# Reading a nanobody interface on a CinA C-terminal domain, one mutation at a time

The target was a CinA C-terminal domain-containing protein from Bacteroidota: MEFQKNLLEYISQSLMTADETISVVESVTSGCLQLAFSQMPNASLFYKGGITTYTMAEKVRLLNVDPDEAEECDCVSENIAETMALNVARLFESDWSIATTGYCTPIRNSSYKIFAYFSFAYKGEIVLTKKLELHPKTQALNAQLYYTEFILGCFKSEINQLLILK

The starting nanobody (VHH) was: QVQLVESGGGLVQPGGSLRLSCAASGFTFNNYRMNWVRQPPGKGLEWVSGILNVENKKTYADSVEGRFTIIRDNDKKMVYLQMTSLKTEDTAVYYCARNYSSDDSVSFRHEGQGTQVTVSS

In silico complex, binder last:
Amino acid sequence: MEFQKNLLEYISQSLMTADETISVVESVTSGCLQLAFSQMPNASLFYKGGITTYTMAEKVRLLNVDPDEAEECDCVSENIAETMALNVARLFESDWSIATTGYCTPIRNSSYKIFAYFSFAYKGEIVLTKKLELHPKTQALNAQLYYTEFILGCFKSEINQLLILK
Amino acid sequence: QVQLVESGGGLVQPGGSLRLSCAASGFTFNNYRMNWVRQPPGKGLEWVSGILNVENKKTYADSVEGRFTIIRDNDKKMVYLQMTSLKTEDTAVYYCARNYSSDDSVSFRHEGQGTQVTVSS
């Protein structure tokens, strides 16, 4: 499994130059983001690690997601992604974090749509939360990979804005 | 529940100044980067400025750098945009927004009605 090399190199260089660290928490992407960060040059200098909280119980237990809100939205909302981002950064004591939660198959709970929310936190503050919707015929693995590359592209843009553009 | 209420717009001449205000409620204000975005007549949304609490970090679009200053007051849950040296191309409806991305207007997160700024002779 390969991601765009130039994208990975840019994120690596930006984080190293800033002397800043990152952690990730996934649900729908189920390790694809963690894999992408581990493939970055010099990952051990900035990548603190990550977790996959696949079920509601683990989002509640590990990341203090509100159980009533999680039940109401099937763990898929902007606020759930934001809570996951803030709390995974606290768990790993990282400067940055990325969280994602969503669907890679069109099921009843998703109203037969494929979409995910992702969120970036920086030093205790949410800097981006976005919804990405895919065509409902997208195959599940392709959805996971497309979410991952799209999230990394957005992350490159945000670190450029915050770390490069004063 | 989330509310962002913009005010302070108006009609000014080129070279003039305005200060926009945004009152926030219904969310944990301190957890979010706050932003100003604008919509010029007949155009899509464009990001103007953002502010983080951490290190009071402020960012600006190239078109407003050096002319606009973003300010936040966490105690009052307010965001301001101090605009100076206004140009006719600054004419737009201005919105305050949290965690906005300039790359995707579909995920645009303004909750308020905005405030009109008109720069005209």

The site centred on the target's stretch from Tyr122 to Lys130, mostly strand. Helices contributed the acidic Glu78 and Glu82, along with a surface running from Phe150 to Leu162. In the starting model, binder Asn31 and Arg33 formed backbone-to-backbone hydrogen bonds with target Ile126.

Every structure and outcome here was computed, and none rests on a binding measurement. Residues are numbered sequentially along each chain, not by an antibody scheme. Each round made one mutation in the binder and compared the result with the best design so far.

## 1. Val54Leu

We began with Val54Leu, which gave a large predicted loss. The valine had rested against target Tyr122 and Lys123 while its backbone hydrogen-bonded to Glu125. With leucine, the complex could not be modelled reliably, so there were no new contacts to interpret. The longer side chain may have fitted poorly, and the starting design stayed.

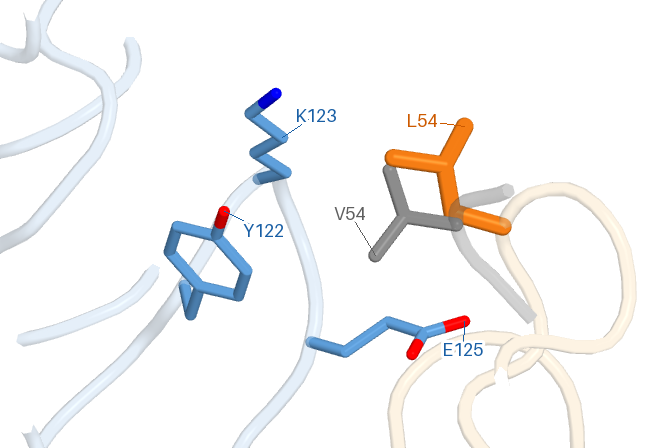
Val54Leu, with the old side chain in gray, the new one in orange, and target Tyr122, Lys123 and Glu125 in blue. Here and below, any dashes link polar atoms that lie close in one sampled model; the description keeps to bonds found in a majority of the models.

## 2. Tyr32Lys

Tyr32Lys brought a predicted gain and was carried forward. Tyrosine had hydrogen-bonded to target Glu82; lysine made a salt bridge there and still touched Ile126. Nearby, binder Arg98 gained a salt bridge to target Glu78, and binder Asn99 moved its hydrogen bond from Glu82 to Glu78. A positive charge probably suited this acidic patch better than a neutral ring.

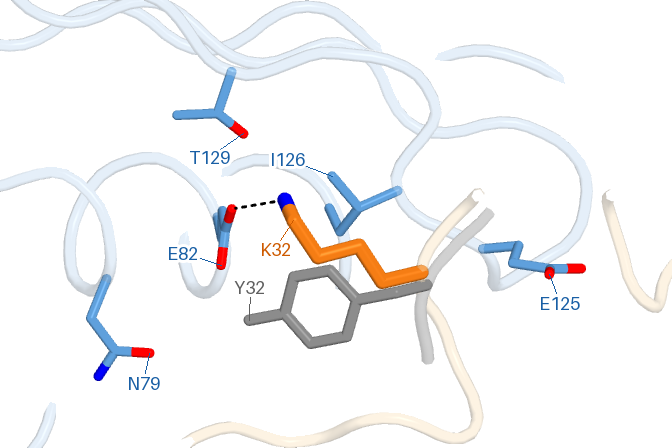
Tyr32Lys beside target Asn79, Glu82 and Ile126.

## 3. Asn99Gln

Next came Asn99Gln, and with it a large predicted loss. Asparagine had hydrogen-bonded to target Glu78 and the backbone of Thr129. Glutamine lay against target Leu128 and Thr129 but made neither bond. Both residues end in an amide, so the likely issue was reach: an extra methylene can carry the same group past its partners.

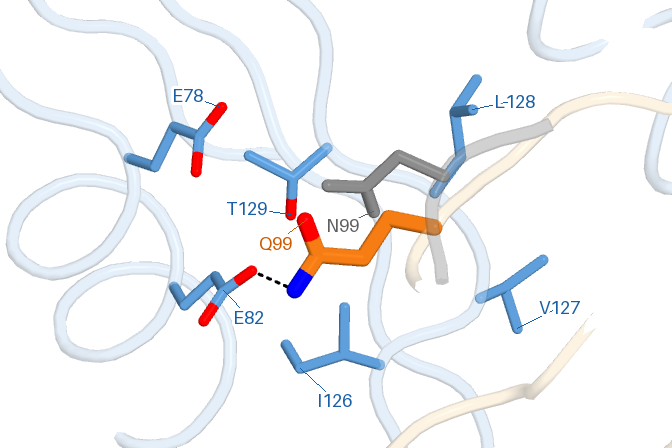
Asn99Gln with target Glu78, Glu82, Leu128 and Thr129.

## 4. Arg33Lys

A predicted gain followed Arg33Lys, making this the best design so far. Lysine preserved the backbone pairing with target Ile126, the salt bridge to Glu158 and the hydrogen bond to Gln161, while giving up arginine's bond to the Val127 backbone. Elsewhere, binder Asp104 came against target Phe150. These contacts did not clearly explain the gain.

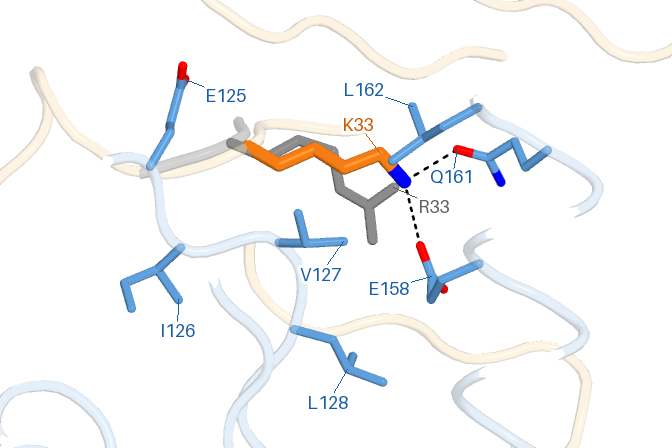
Arg33Lys among target Ile126, Val127, Glu158 and Gln161.

## 5. Lys32Tyr

Lys32Tyr restored the starting residue, now alongside Lys33, and produced a large predicted loss. The salt bridge with target Glu82 reverted to a hydrogen bond, and binder Arg98 lost its bridge to target Glu78. This mirrored round 2 and strengthened the inference that the acidic patch favored a positive charge. Lys32 stayed.

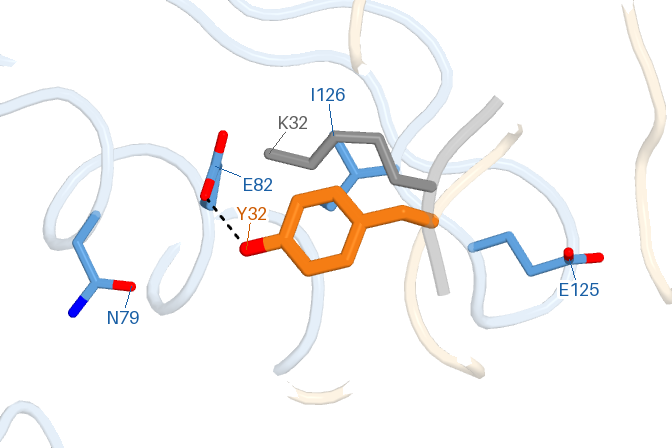
Lys32Tyr beside target Asn79, Glu82 and Ile126.

## 6. Asp104Trp

For Asp104Trp, the result was a predicted loss. Aspartate had touched target Phe150 and formed a salt bridge with Lys130, whereas tryptophan kept only the Phe150 contact. A large aromatic surface apparently could not make up for the missing charge pair.

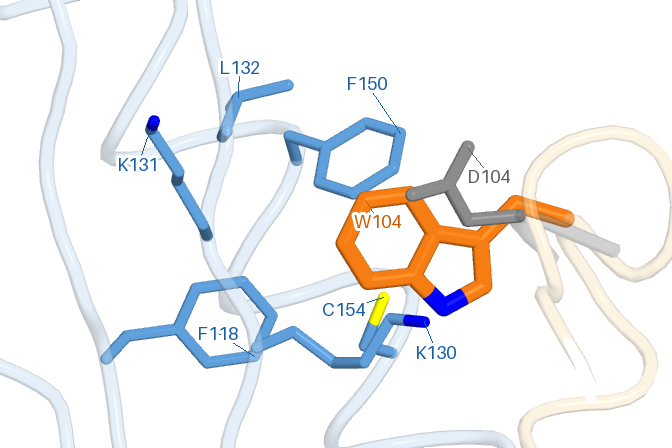
Asp104Trp near target Lys130, Phe150 and Cys154.

## 7. Asn99Tyr

Asn99Tyr led to a predicted loss. Tyrosine found a hydrogen bond to target Glu82 and leaned on Leu128 and Thr129, while binder Lys32 slipped away from target Ile126. Like glutamine, it lacked asparagine's bonds to target Glu78 and the Thr129 backbone. Together, the two replacements suggested that this position suited a short polar side chain.

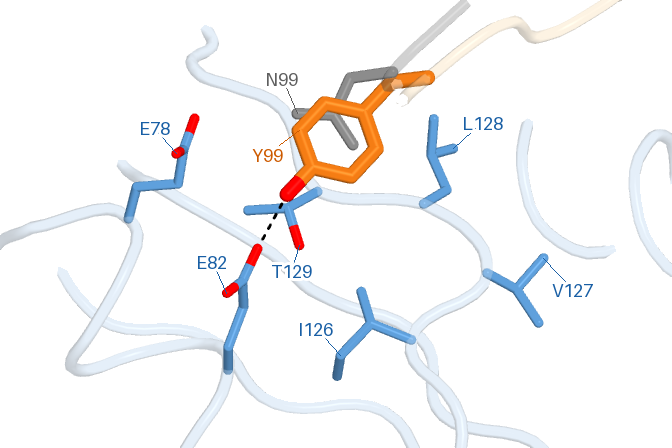
Asn99Tyr with target Glu78, Glu82, Leu128 and Thr129.

## 8. Leu52Ile

Leu52Ile left the prediction essentially unchanged. Leucine had touched target Glu125 and Leu162; isoleucine instead met target Tyr122, which lost its contact with binder Val54. The isomers seemed to offer comparable ways of filling the space, and leucine was retained.

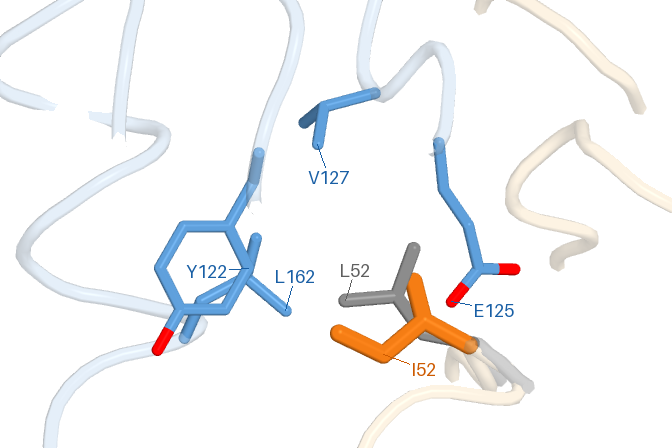
Leu52Ile among target Tyr122, Glu125, Val127 and Leu162.

## 9. Arg98Leu

With Arg98Leu we saw a predicted loss. Arginine had formed a salt bridge with target Glu78, but leucine made no lasting contact with the target, and binder Asn99 also lost its hydrogen bond to that glutamate. A shorter, nonpolar side chain presumably had little to offer a carboxylate.

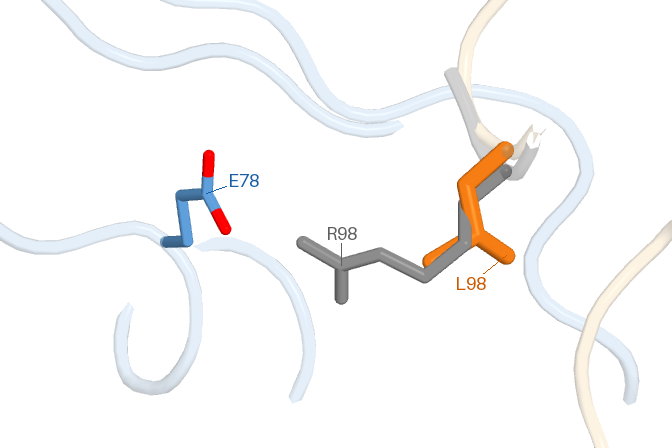
Arg98Leu and target Glu78.

## 10. Ser101Phe

Ser101Phe came out as a large predicted loss. Serine had sat against target Leu128, whereas phenylalanine reached Cys154 and Ser157 on the helix. Binder Lys57, Asn99 and Asp104 lost interactions with target Leu162, Glu78 and Phe150, respectively. Making room for the ring may have disturbed the wider interface.

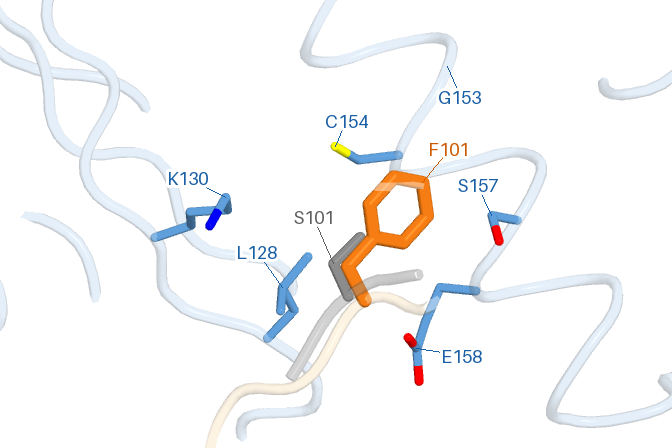
Ser101Phe near target Leu128, Cys154 and Ser157.

## 11. Val54Leu

Val54Leu, this time in the design carrying Lys32 and Lys33, again gave a large predicted loss. Leucine kept the backbone hydrogen bond to target Glu125 and touched Lys123 and Glu125, but lost valine's contact with Tyr122. Binder Glu55 also lost its salt bridge to target Lys123. Both rounds pointed to a turn in the target that accommodated compact valine better than leucine.

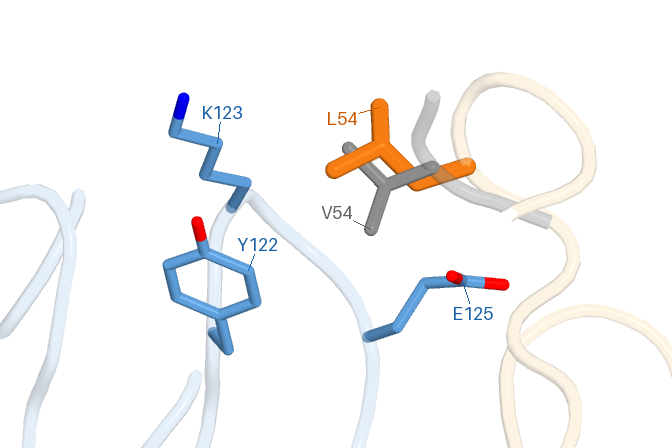
Val54Leu beside target Tyr122, Lys123 and Glu125.

## 12. Lys57Phe

The mutation Lys57Phe caused a large predicted loss. Lysine had lain along target Leu162 and hydrogen-bonded to its backbone. Phenylalanine preserved the packing, but its ring had no donor for that bond. Binder Lys32 and Asp104 also drew away from target Ile126 and Phe150, respectively. Lysine's combination of a hydrocarbon stem and a polar tip probably mattered here.

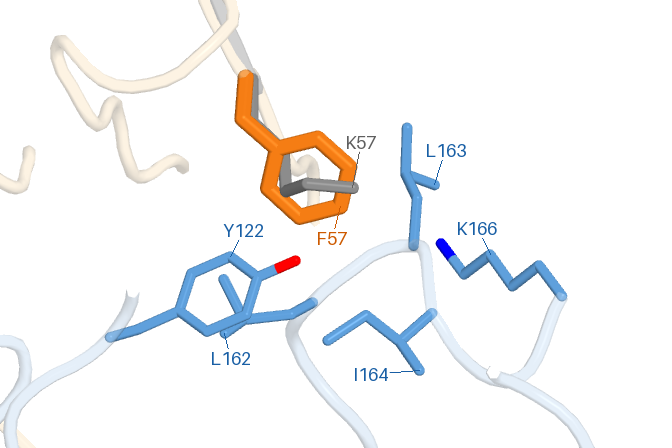
Lys57Phe with target Tyr122, Leu162 and Lys166.

## 13. Asp103Phe

Asp103Phe delivered a predicted gain and was carried forward. Aspartate had hydrogen-bonded to target Ser157 and the backbone of Cys154. Phenylalanine gave up those bonds and spread over Phe150, Gly153 and Cys154, while binder Lys33 picked up a contact with target Leu162.

Glycine leaves room on a helix surface, and with nonpolar neighbors that space plausibly suited a ring better than a charge. Placement seemed to matter too: phenylalanine had reached the same helix from binder position 101, with the opposite outcome.

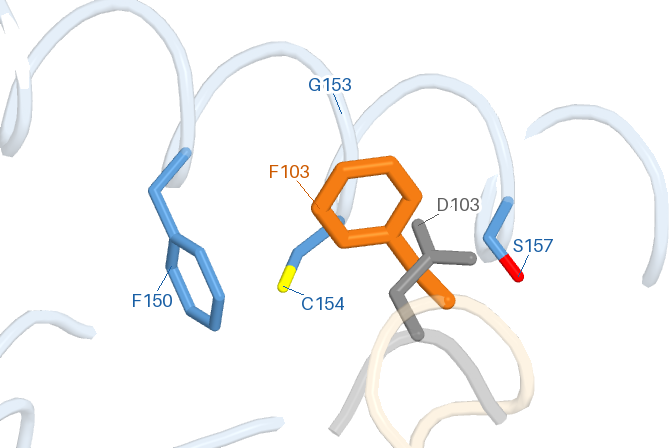
Asp103Phe beside target Phe150, Gly153, Cys154 and Ser157.

## 14. Asn35Leu

Asn35Leu made no appreciable predicted difference. Asparagine had only grazed target Gln161, and leucine had no consistent partner. Elsewhere, some packing was lost while binder Arg72 gained a salt bridge to target Glu125. The position appeared peripheral, and asparagine stayed.

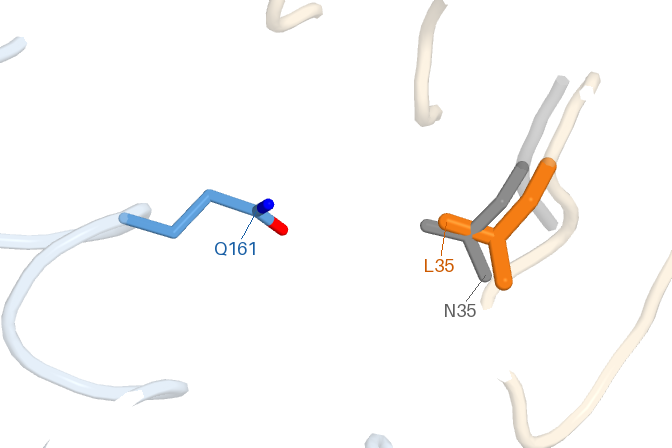
Asn35Leu and target Gln161.

## 15. Asn53Ser

After Asn53Ser, the prediction held about level. Serine kept the backbone hydrogen bond to target Glu125 but dropped asparagine's side-chain bond and packing there, while binder Arg72 formed a salt bridge to the same glutamate. Either the backbone bond mattered most or the new bridge compensated. The mutation was not kept.

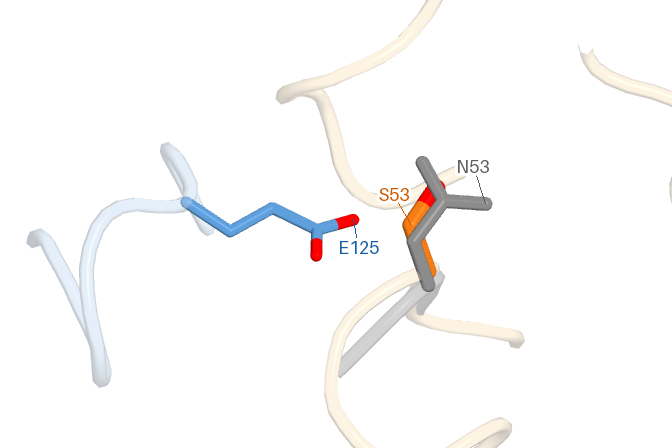
Asn53Ser and target Glu125.

## The final design and what this target wants

The best design overall came from round 13. It combined Tyr32Lys, Arg33Lys and Asp103Phe, for a large predicted gain over the start and a confidently modelled interface.

Its sequence was: QVQLVESGGGLVQPGGSLRLSCAASGFTFNNKKMNWVRQPPGKGLEWVSGILNVENKKTYADSVEGRFTIIRDNDKKMVYLQMTSLKTEDTAVYYCARNYSSFDSVSFRHEGQGTQVTVSS

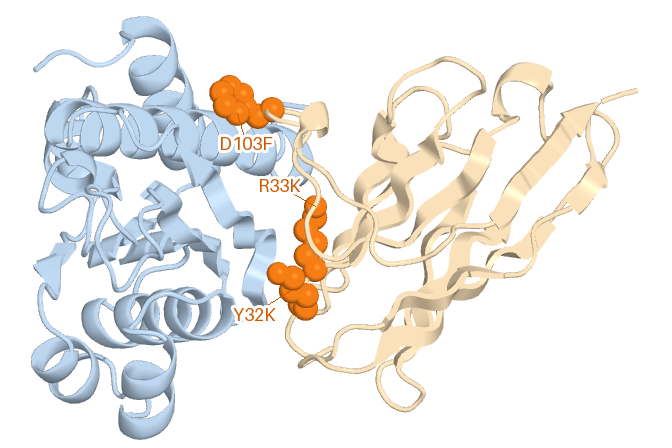
The whole final complex, with the target in pale blue, the binder in pale orange and the side chains that differ from the start as orange spheres.

The predictions favored a binder anchored along the target's strand by backbone hydrogen bonds, from binder positions 31 and 33 to Ile126 and from 53 and 54 to Glu125. Around that anchor they favored complementary charges: binder Lys32 and Arg98 facing target Glu82 and Glu78, lysine rather than arginine at 33 facing target Glu158, and binder Asp104 facing target Lys130.

They also favored compact valine at binder position 54, short polar residues at 99 and 101, lysine at 57 to reach the backbone of target Leu162, and phenylalanine at 103 over the nonpolar helix patch. Positions 35, 52 and 53 each tolerated the one replacement tried. The changes to avoid, on these predictions, were extra bulk at 54, 99 or 101 and the exchange of a partnered charge at 32, 57, 98 or 104 for an aromatic or aliphatic side chain.